# Antibody substitutions at the C-terminal domain of Arabidopsis VPS28 homolog 2

The surface covered by this antibody Fv consisted of two loops and their neighbouring helices, where acidic side chains lay among nonpolar patches and exposed backbone. It belonged to the C-terminal domain of vacuolar protein sorting-associated protein 28 homolog 2 from Arabidopsis thaliana. All structures and binding effects here were computed, not measured, and may be mistaken.

Target sequence: SNSASIVAECVQNFITSMDSLKLNMVAVDQVYPLLSDLSASLNKLSILPPDFEGKTKMKEWLSRLSKMGAADELTEQQSRQLHFDLESSYNSFMAAL

Starting design: VH: QVQLVESGGGVVRPGRSLRLSCAASGFTFSKHGMNWVRQAPGKGLEWVAYIFRSTGLTYYRDSVKGRFTISRDDSKNTLYLQMNSLRTEDTAVYYCARMNILRASSGDYTYAMDVWGLGTTVTVSS VL: DIVMTQSPLSLSVTPGEPASISCRSSQSLVTERGRTYLDWYLQKPGHSPQLLIYLLSNRFSGVPDRFSGSGSGTEYTLKISRVEAEDVGVYYCMQRVGRSSTFGQGTKLEIK

Modelled complex:
């Protein structure tokens, strides 16, 4: 329940989100909860700066998804961009540790 | 065994409020989105509201927007529907339904309402 | 809202014979990725609804293979190859493409 367990939660949420996109889970009702869990876990980790790339990117995606219907799907372009944003954010996250 | 049990229905006059509860057991409630679906006497099914498994995102049919509020308490494994400014057309049996991930034969994944509760009856009459 | 229109509204079938239920949507339920967000539910007399078919043609666990779903665009069909007494009830199609999910008005299946 300290920094180590929060880091583990963040890693699990990053990996789960990226793996889910590889499994073609691209509807809002499949993606939004994953990004919400990730965003919440990142916000718990005090060693990350407030403007950490992952926090900003996930907040932007959550905002975009909240304007869509539950069964709306990411376009292929959006799915590729989200995957890129997740990978980039994950790499930055690991580097900040 | 997976089970959903609704409660809180009753007979009320138009303009009054009721709060429905749906108690979940036999599964990890916090991992699932939840729906309310209603059925007026002698009529068909009508979707009412949906809440994601994560906090904050909700959907409502237009006719209840602003009057009904779907909410959940994951620590109590309970789904709620706060119904304000009730009208006679809100008279129905109200079901809660679990949204679950299902695999299609194509290998794709989707969500569907795989488990439904027993229903609780709301009657709005003058 | 997407309007779902079922026909017939009532169907009386001799046991062992096929049955066919149509559902039409006011707009396409097919997404750009080719998924058709159309589900079917059965409500047996005195019971809660139960999931029958999801994502156009996939049978839910425990549903007999005599049930099949098909369709495209705005036209969908649920077929029962050989009706049995346990199939009595009201069948509903449901779309979940729009912001609000909507059901058809239901088709009551009875045994002659």
């Amino acid at each position: 329940s300290n920094s180590a367990s929060i880091v583990a939660e963040c890693v699990q949420n990053f990996i789960t989100s990226m793996d889910s996109l590889k499994l073609n889970m691209v509807a809002v009702d499949q993606v939004y909860p994953l990004l919400s869990d990730l965003s919440a876990s990142l916000n718990k980790l005090s060693i990350l700066p407030p403007d950490f790339e992952g926090k900003t990117k996930m907040k932007e995606w959550l905002s975009r998804l909240s304007k869509m219907g539950a069964a709306d799907e990411l376009t292929e372009q959006q799915s590729r961009q989200l995957h890129f944003d997740l990978e980039s954010s994950y790499n930055s996250f690991m580097a900040a540790l | 065994q997976v089970q959903l049990v609704e409660s809180g229905g009753g007979v009320v006059r138009p303009g009054r409020s009721l709060r429905l509860s749906c108690a979940a057991s036999g599964f990890t409630f916090s991992k699932h989105g939840m729906n309310w679906v209603r059925q007026a006497p002698g009529k068909g099914l009508e979707w009412v509201a949906y809440i994601f498994r994560s906090t904050g995102l909700t959907y409502y049919r237009d006719s209840v927007k602003g009057r009904f509020t779907i909410s959940r308490d994951d620590s109590k494994n309970t789904l709620y529907l706060q119904m304000n400014s009730l009208r006679t057309e809100d008279t129905a049996v109200y079901y809660c339904a679990r949204m679950n991930i299902l695999r299609a034969s194509s290998g794709d994944y989707t969500y569907a309402m795989d488990v439904w509760g027993l229903g609780t009856t709301v009657t709005v009459s003058s | 809202d997407i309007v779902m229109t079922q026909s017939p509204l009532s169907l009386s079938v001799t046991p062992g014979e096929p049955a066919s239920i149509s559902c039409r949507s006011s707009q396409s339920l097919v997404t750009e990725r080719g998924r058709t967000y159309l589900d079917w539910y059965l409500q047996k007399p005195g019971h809660s609804p139960q999931l029958l078919i999801y994502l156009l043609s996939n049978r839910f666990s425990g549903v007999p293979d005599r049930f099949s779903g098909s369709g495209s665009g705005t036209e969908y069909t649920l077929k029962i190859s050989r009706v049995e007494a346990e199939d009595v009830g009201v069948y509903y199609c449901m779309q979940r493409v729009g912001r609000s999910s909507t059901f058809g008005q239901g088709t009551k299946l009875e045994i002659k």

The prefixes H: and L: mark the antibody's heavy and light chains, and unprefixed residues belong to the target. Numbering is sequential along each chain and follows no antibody scheme.

At the start, CDR-H2 lay against a target helix, with H:Phe52 on Val28, Asp29, Tyr32 and Pro33, and also reaching Ala70 in a loop. CDR-H3 covered Met25, Asp29 and Gln30. In CDR-L1, L:Thr31, L:Arg33, L:Arg35 and L:Tyr37 converged on Glu73. Each step was made on, and compared with, the best design so far, called the working design.

## Step 1: H:S54H + L:R35H + L:V97Y

In a word, the prediction for H:S54H + L:R35H + L:V97Y was worse, and the set was dropped. L:Arg35 had formed a salt bridge with Glu73 and a hydrogen bond to the Asn24 backbone, whereas H:Ser54 and L:Val97 only grazed the target. The variant could not be placed reliably. Histidine, shorter and mostly uncharged, may have failed to replace the arginine, but any of the three substitutions could have contributed.

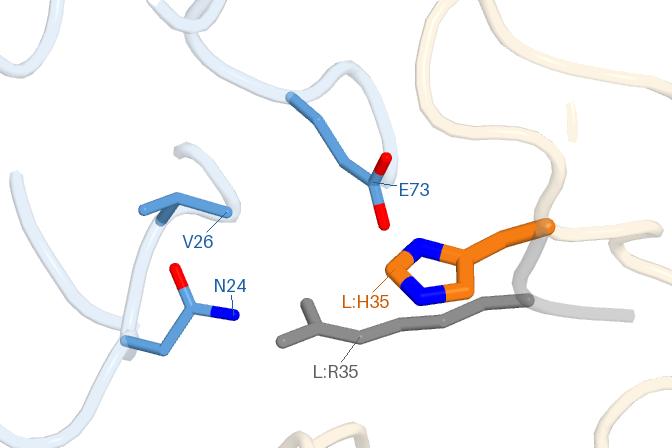
L:R35H beside Asn24, Val26 and Glu73, with the old side chain in gray, the new one in orange and target residues in blue. These views use one predicted model apiece and draw its polar contacts as dashes; the discussion ignores those that don't recur across predictions.

## Step 2: H:R53K

H:R53K was flagged by the prediction as probably looser than the working design and was not kept. H:Arg53 had rested on Pro33 and paired with Asp37. Lysine preserves the charge, so a positive charge here was apparently no guarantee of a good fit. Without a dependable model of the new complex, the contacts left the loss unexplained.

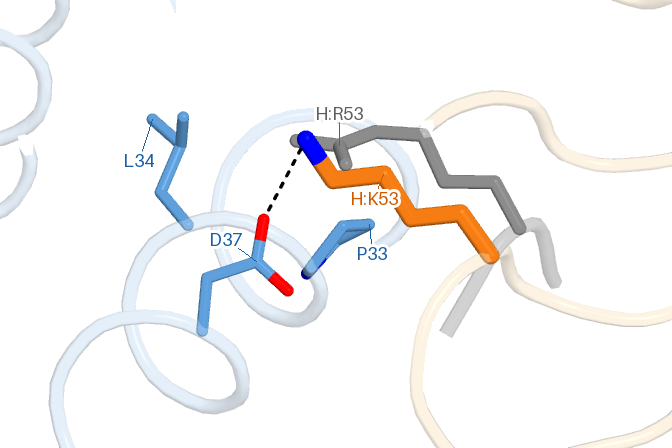
H:R53K with target residues Pro33, Leu34 and Asp37.

## Step 3: L:V97Y

The predicted outcome of L:V97Y alone was a loss of binding, so valine stayed. This CDR-L3 residue had made only marginal contact with Ala71 and Asp72. The tyrosine's placement was uncertain, but its ring may have crowded the target loop or the adjacent antibody loops. A sparse contact need not mean there is room to fill.

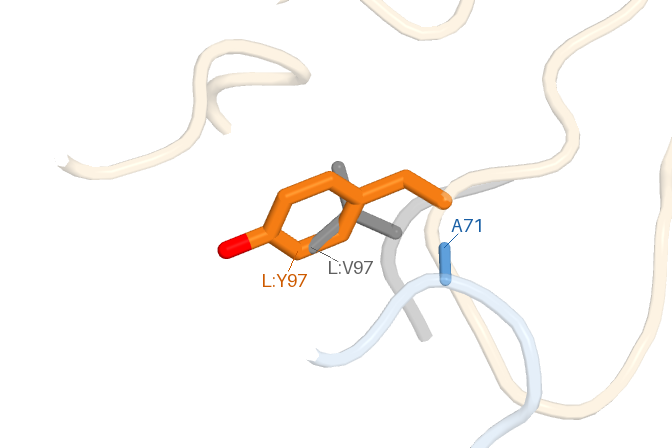
L:V97Y next to target residue Ala71.

## Step 4: H:R53N + H:T55L + L:R96N

Once H:R53N + H:T55L + L:R96N was introduced, the modelled interaction weakened sharply, and the set was discarded. It removed the arginine that paired with Asp37 and altered two peripheral residues, H:Thr55 near Tyr32 and L:Arg96 near Ala71. No trustworthy arrangement emerged. Losing two positive charges against an acidic surface may have hurt, although the leucine's effect could not be separated out.

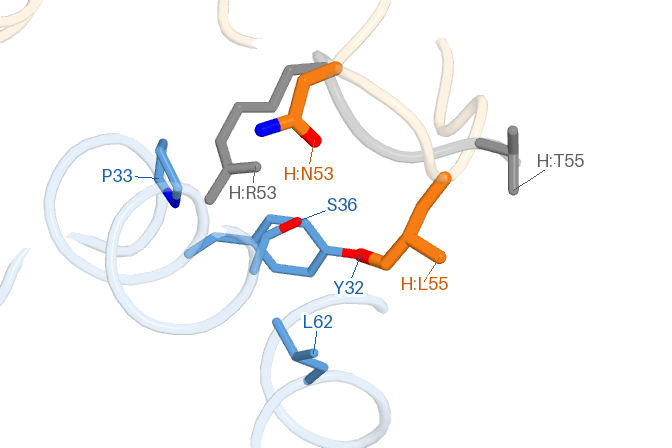
H:R53N and H:T55L near Tyr32, Pro33, Ser36 and Leu62, with the old binder overlaid on the new pose.

## Step 5: H:I101E + L:T31P + L:R33N

With H:I101E + L:T31P + L:R33N, computed binding came out far weaker than for the working design, which was retained. H:Ile101 had lain against Met25, and L:Thr31 had hydrogen-bonded to Glu73. L:Arg33 had tied together both target loops through Asn24, Val26, Glu73 and the backbone of Leu74 and Thr75.

The new contacts could not be established, and each substitution was a plausible liability. Glutamate put a charge beside methionine, proline removed a hydroxyl and constrained the loop, and asparagine lacked arginine's reach.

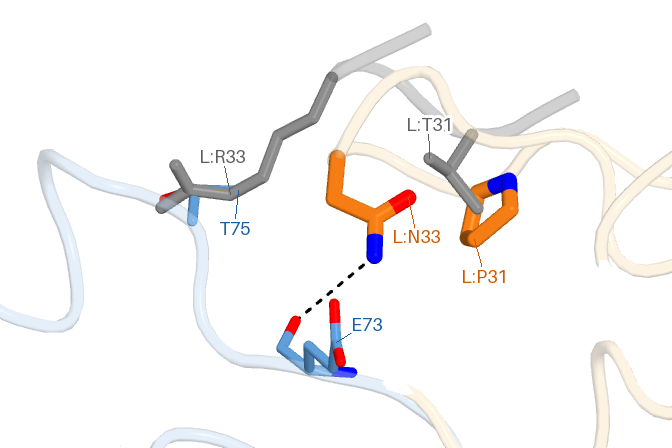
L:R33N and L:T31P near Glu73 and Thr75, with the old binder overlaid on the new pose.

## Step 6: H:Y50R

Summed up in a word, the predicted effect of H:Y50R was neutral, and tyrosine stayed. A glancing contact with Asp29 from this CDR-H2 position became an equally slight one with Ala70. Elsewhere, H:Ser54 and H:Thr55 gained hydrogen bonds to Asp37 and Ser36, respectively, and L:Arg33 exchanged its Thr75 backbone bond for a salt bridge with Glu76. H:Ile101 lost its contact with Met25, so gains and losses may have cancelled.

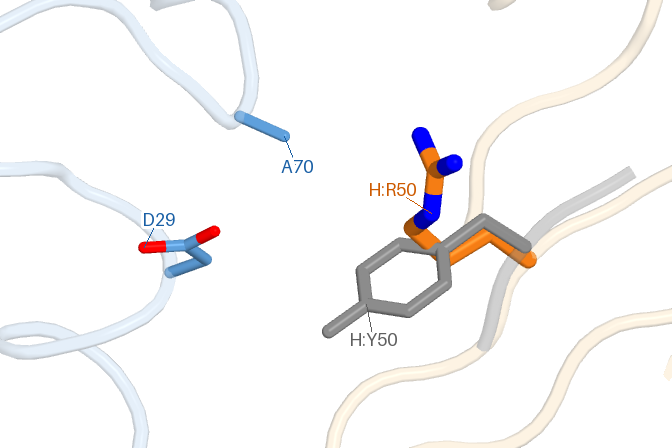
H:Y50R with target residues Asp29 and Ala70.

## Step 7: L:E32Y

L:E32Y was flagged as probably indistinguishable from the working design in predicted binding and was not adopted. The CDR-L1 glutamate had made no lasting contact, whereas tyrosine lay against Thr75 and Glu76 and hydrogen-bonded to the latter. H:Tyr50 and H:Thr55 also gained packing. However, the L:Arg33 salt bridge to Glu73, the H:Tyr59 bond to the Ala70 backbone and the H:Ile101 contact with Met25 disappeared, perhaps offsetting those additions.

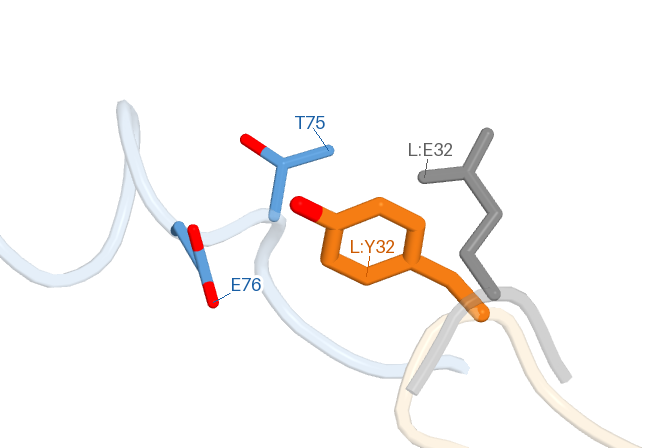
L:E32Y beside target residues Thr75 and Glu76.

## Step 8: H:L57F

The computed outcome of H:L57F was a loss of binding, and leucine was retained. H:Leu57 in CDR-H2 had nestled against Tyr32 and Ser66. The variant's binding geometry was unresolved, but since both side chains are hydrophobic, the larger, flatter ring was probably a poorer match in shape.

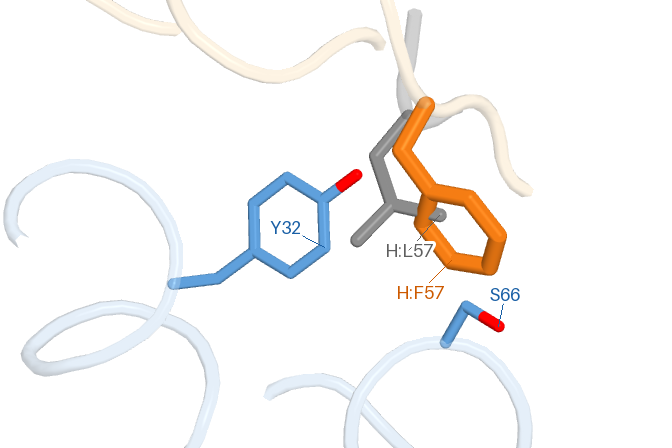
H:L57F with target residues Tyr32 and Ser66.

## Step 9: H:S54T + H:T55Y + L:R35Q

With H:S54T + H:T55Y + L:R35Q, predicted binding came out weaker, and the working design stood. The two heavy-chain residues had only brushed the helix around Tyr32, while L:Arg35 had held Glu73 and the Asn24 backbone. Glutamine cannot form a salt bridge, which again suggested a role for that arginine. The complex was too uncertain to confirm this, and the bulky H:Tyr55 could also have been responsible.

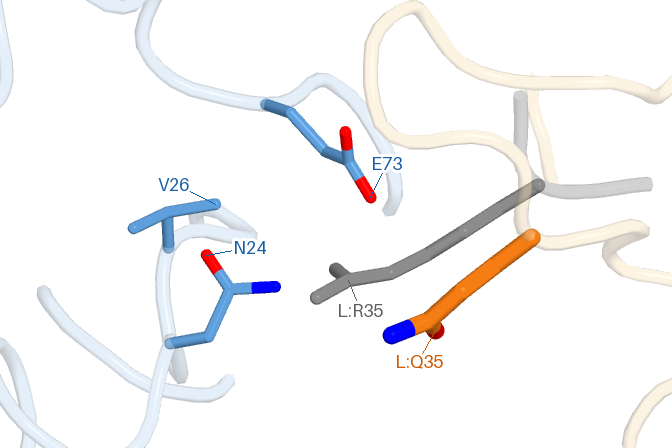
L:R35Q beside target residues Asn24, Val26 and Glu73.

## Step 10: H:R53N + H:S54T + L:E32N

Once H:R53N + H:S54T + L:E32N was introduced, the modelled interaction persisted at about the same strength, and the set was not carried forward. H:Asn53 kept the Pro33 contact without the Asp37 salt bridge, H:Thr54 stayed peripheral, and L:Asn32 skimmed Glu73 and Thr75. H:Tyr50 picked up Ala70 and L:Arg99 engaged Met68, while L:Arg33 lost its salt bridge to Glu73. Asparagine at H:53 was thus tolerable in this company, which argued against blaming it alone for step 4.

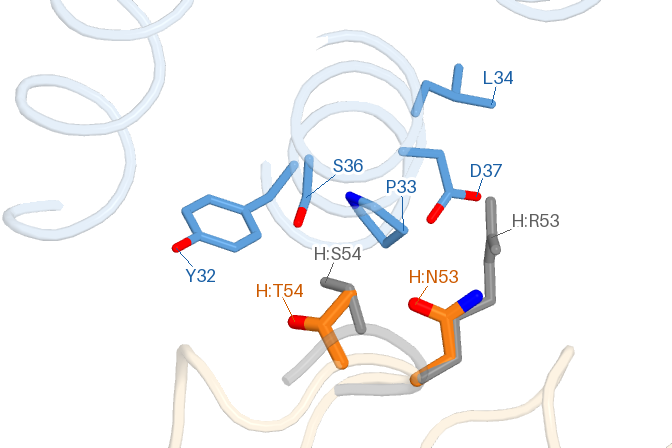
H:R53N and H:S54T with target residues Tyr32, Pro33, Leu34, Ser36 and Asp37.

## Step 11: H:R53Q + H:D108S + H:T110V

Put briefly, the prediction for H:R53Q + H:D108S + H:T110V was far better, and this became the working design. H:Gln53 remained on Pro33 without the Asp37 salt bridge. In CDR-H3, H:Ser108 lost the aspartate's faint contact with Asn24, and H:Val110 grazed Gln30 as threonine had. H:Tyr50 gained a hydrogen bond to Asp29 and packing against Asp29 and Ala70, while the H:Tyr59 bond to Ala70 and the L:Arg33 salt bridge to Glu73 lapsed.

These contacts did not readily explain so large a gain. Removing a negative charge near an acidic target may have helped, as may a shift in CDR-H3 shape, but no single substitution could be credited.

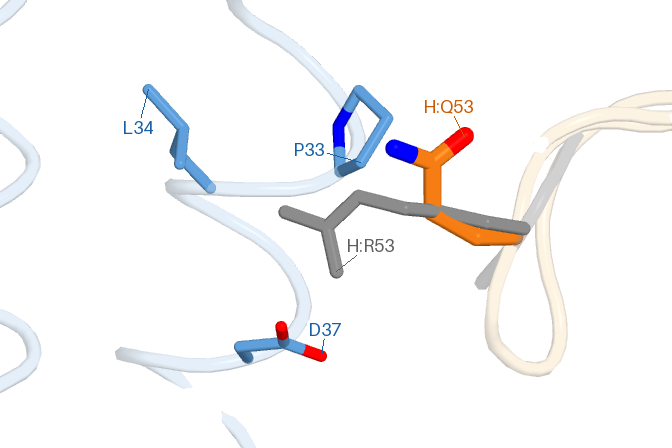
H:R53Q with target residues Pro33, Leu34 and Asp37.

## Step 12: H:F52I

H:F52I was flagged by the prediction as probably a little tighter than the working design and was kept. Isoleucine preserved the packing against Asp29, Tyr32 and Pro33 but gave up the phenylalanine's contacts with Val28 and Ala70. The smaller, branched side chain may have sat more comfortably against the helix, although the contacts alone did not show why.

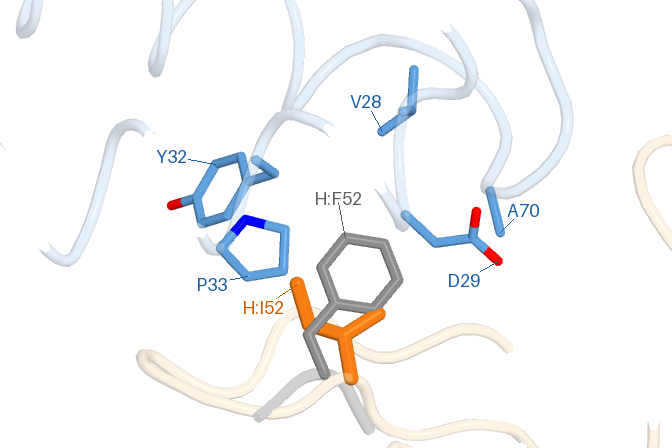
H:F52I among target residues Val28, Asp29, Tyr32, Pro33 and Ala70.

## Step 13: H:Y111N

The expected outcome of H:Y111N was a slight gain in binding, and it joined the working design. The CDR-H3 tyrosine had leaned on Asp29 and Gln30. Asparagine let go of Gln30 but stayed against Asp29 and added a hydrogen bond to it. A compact amide donor plausibly suited that acidic residue better than an aromatic ring did.

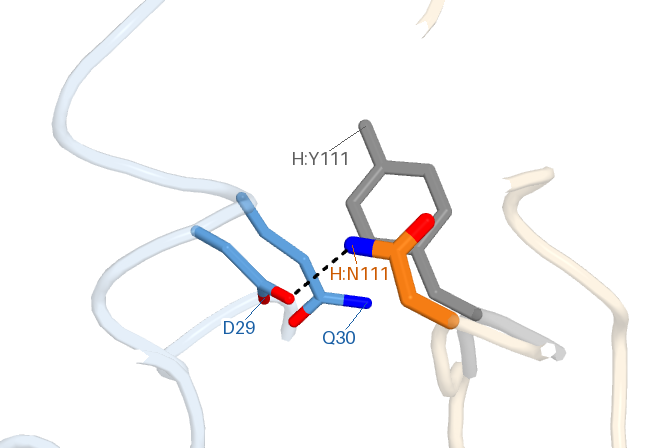
H:Y111N beside target residues Asp29 and Gln30.

## Step 14: H:Q53V

With H:Q53V, computed binding came out about equal to the working design, so glutamine stayed. Valine touched Tyr32 as well as Pro33. H:Lys31 gained a salt bridge with Asp37, and H:Tyr59 and H:Asn111 gained hydrogen bonds to the target backbone. Against this, H:Ile52 lost Tyr32, H:Ile101 lost Met25 and L:Arg33 lost Glu76, suggesting that contacts had merely been redistributed.

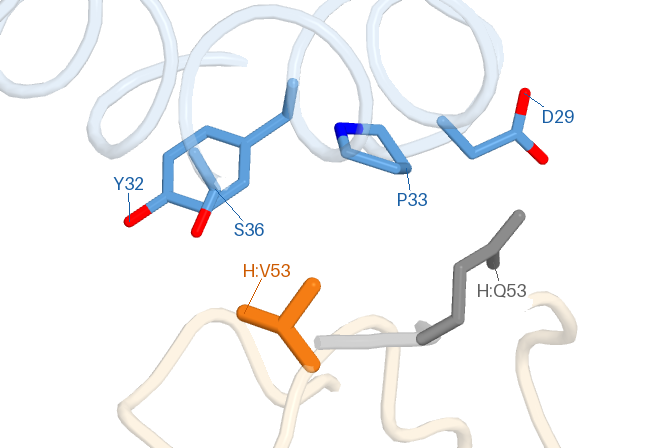
H:Q53V with target residues Asp29, Tyr32, Pro33 and Ser36.

## The final design: H:F52I + H:R53Q + H:D108S + H:T110V + H:Y111N

The best design combined steps 11, 12 and 13 and left the light chain unchanged. It was predicted to bind far better than the start, with a confidently modelled interface.

Final sequence: VH: QVQLVESGGGVVRPGRSLRLSCAASGFTFSKHGMNWVRQAPGKGLEWVAYIIQSTGLTYYRDSVKGRFTISRDDSKNTLYLQMNSLRTEDTAVYYCARMNILRASSGSYVNAMDVWGLGTTVTVSS VL: DIVMTQSPLSLSVTPGEPASISCRSSQSLVTERGRTYLDWYLQKPGHSPQLLIYLLSNRFSGVPDRFSGSGSGTEYTLKISRVEAEDVGVYYCMQRVGRSSTFGQGTKLEIK

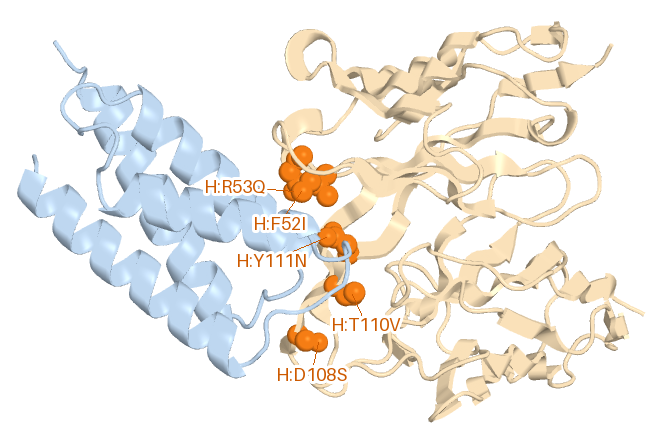
The whole final complex, with the target in pale blue, the binder in pale orange and side chains that differ from the start as orange spheres.

## What the predictions favored

The predictions favored hydrogen-bond donors and positive charges around two acidic residues. Asp29 took hydrogen bonds from H:Tyr50 and H:Asn111 and a salt bridge from L:Arg96. Glu73 took hydrogen bonds from L:Thr31 and L:Tyr37 and a salt bridge from L:Arg35, while L:Arg33 held the adjoining backbone. Every set that replaced L:Thr31, L:Arg33 or L:Arg35 fared worse, though none isolated those positions.

Around Tyr32 and Pro33, they favored medium aliphatic side chains over phenylalanine, slightly for H:Ile52 and plainly for H:Leu57. Position H:53 seemed to need no charge in the later designs, where glutamine and valine served about equally against Pro33. Hydrophobic and aromatic side chains completed the interface, with H:Ile101 and H:Tyr109 on Met25 and Gln30, and H:Tyr59 along Met68 to Ala70. H:Gln53, H:Ser108 and H:Val110 were supported as an improvement only as a group.

The single substitutions to avoid were lysine at H:53, phenylalanine at H:57 and tyrosine at L:97. Extra contacts from L:32 brought no predicted benefit.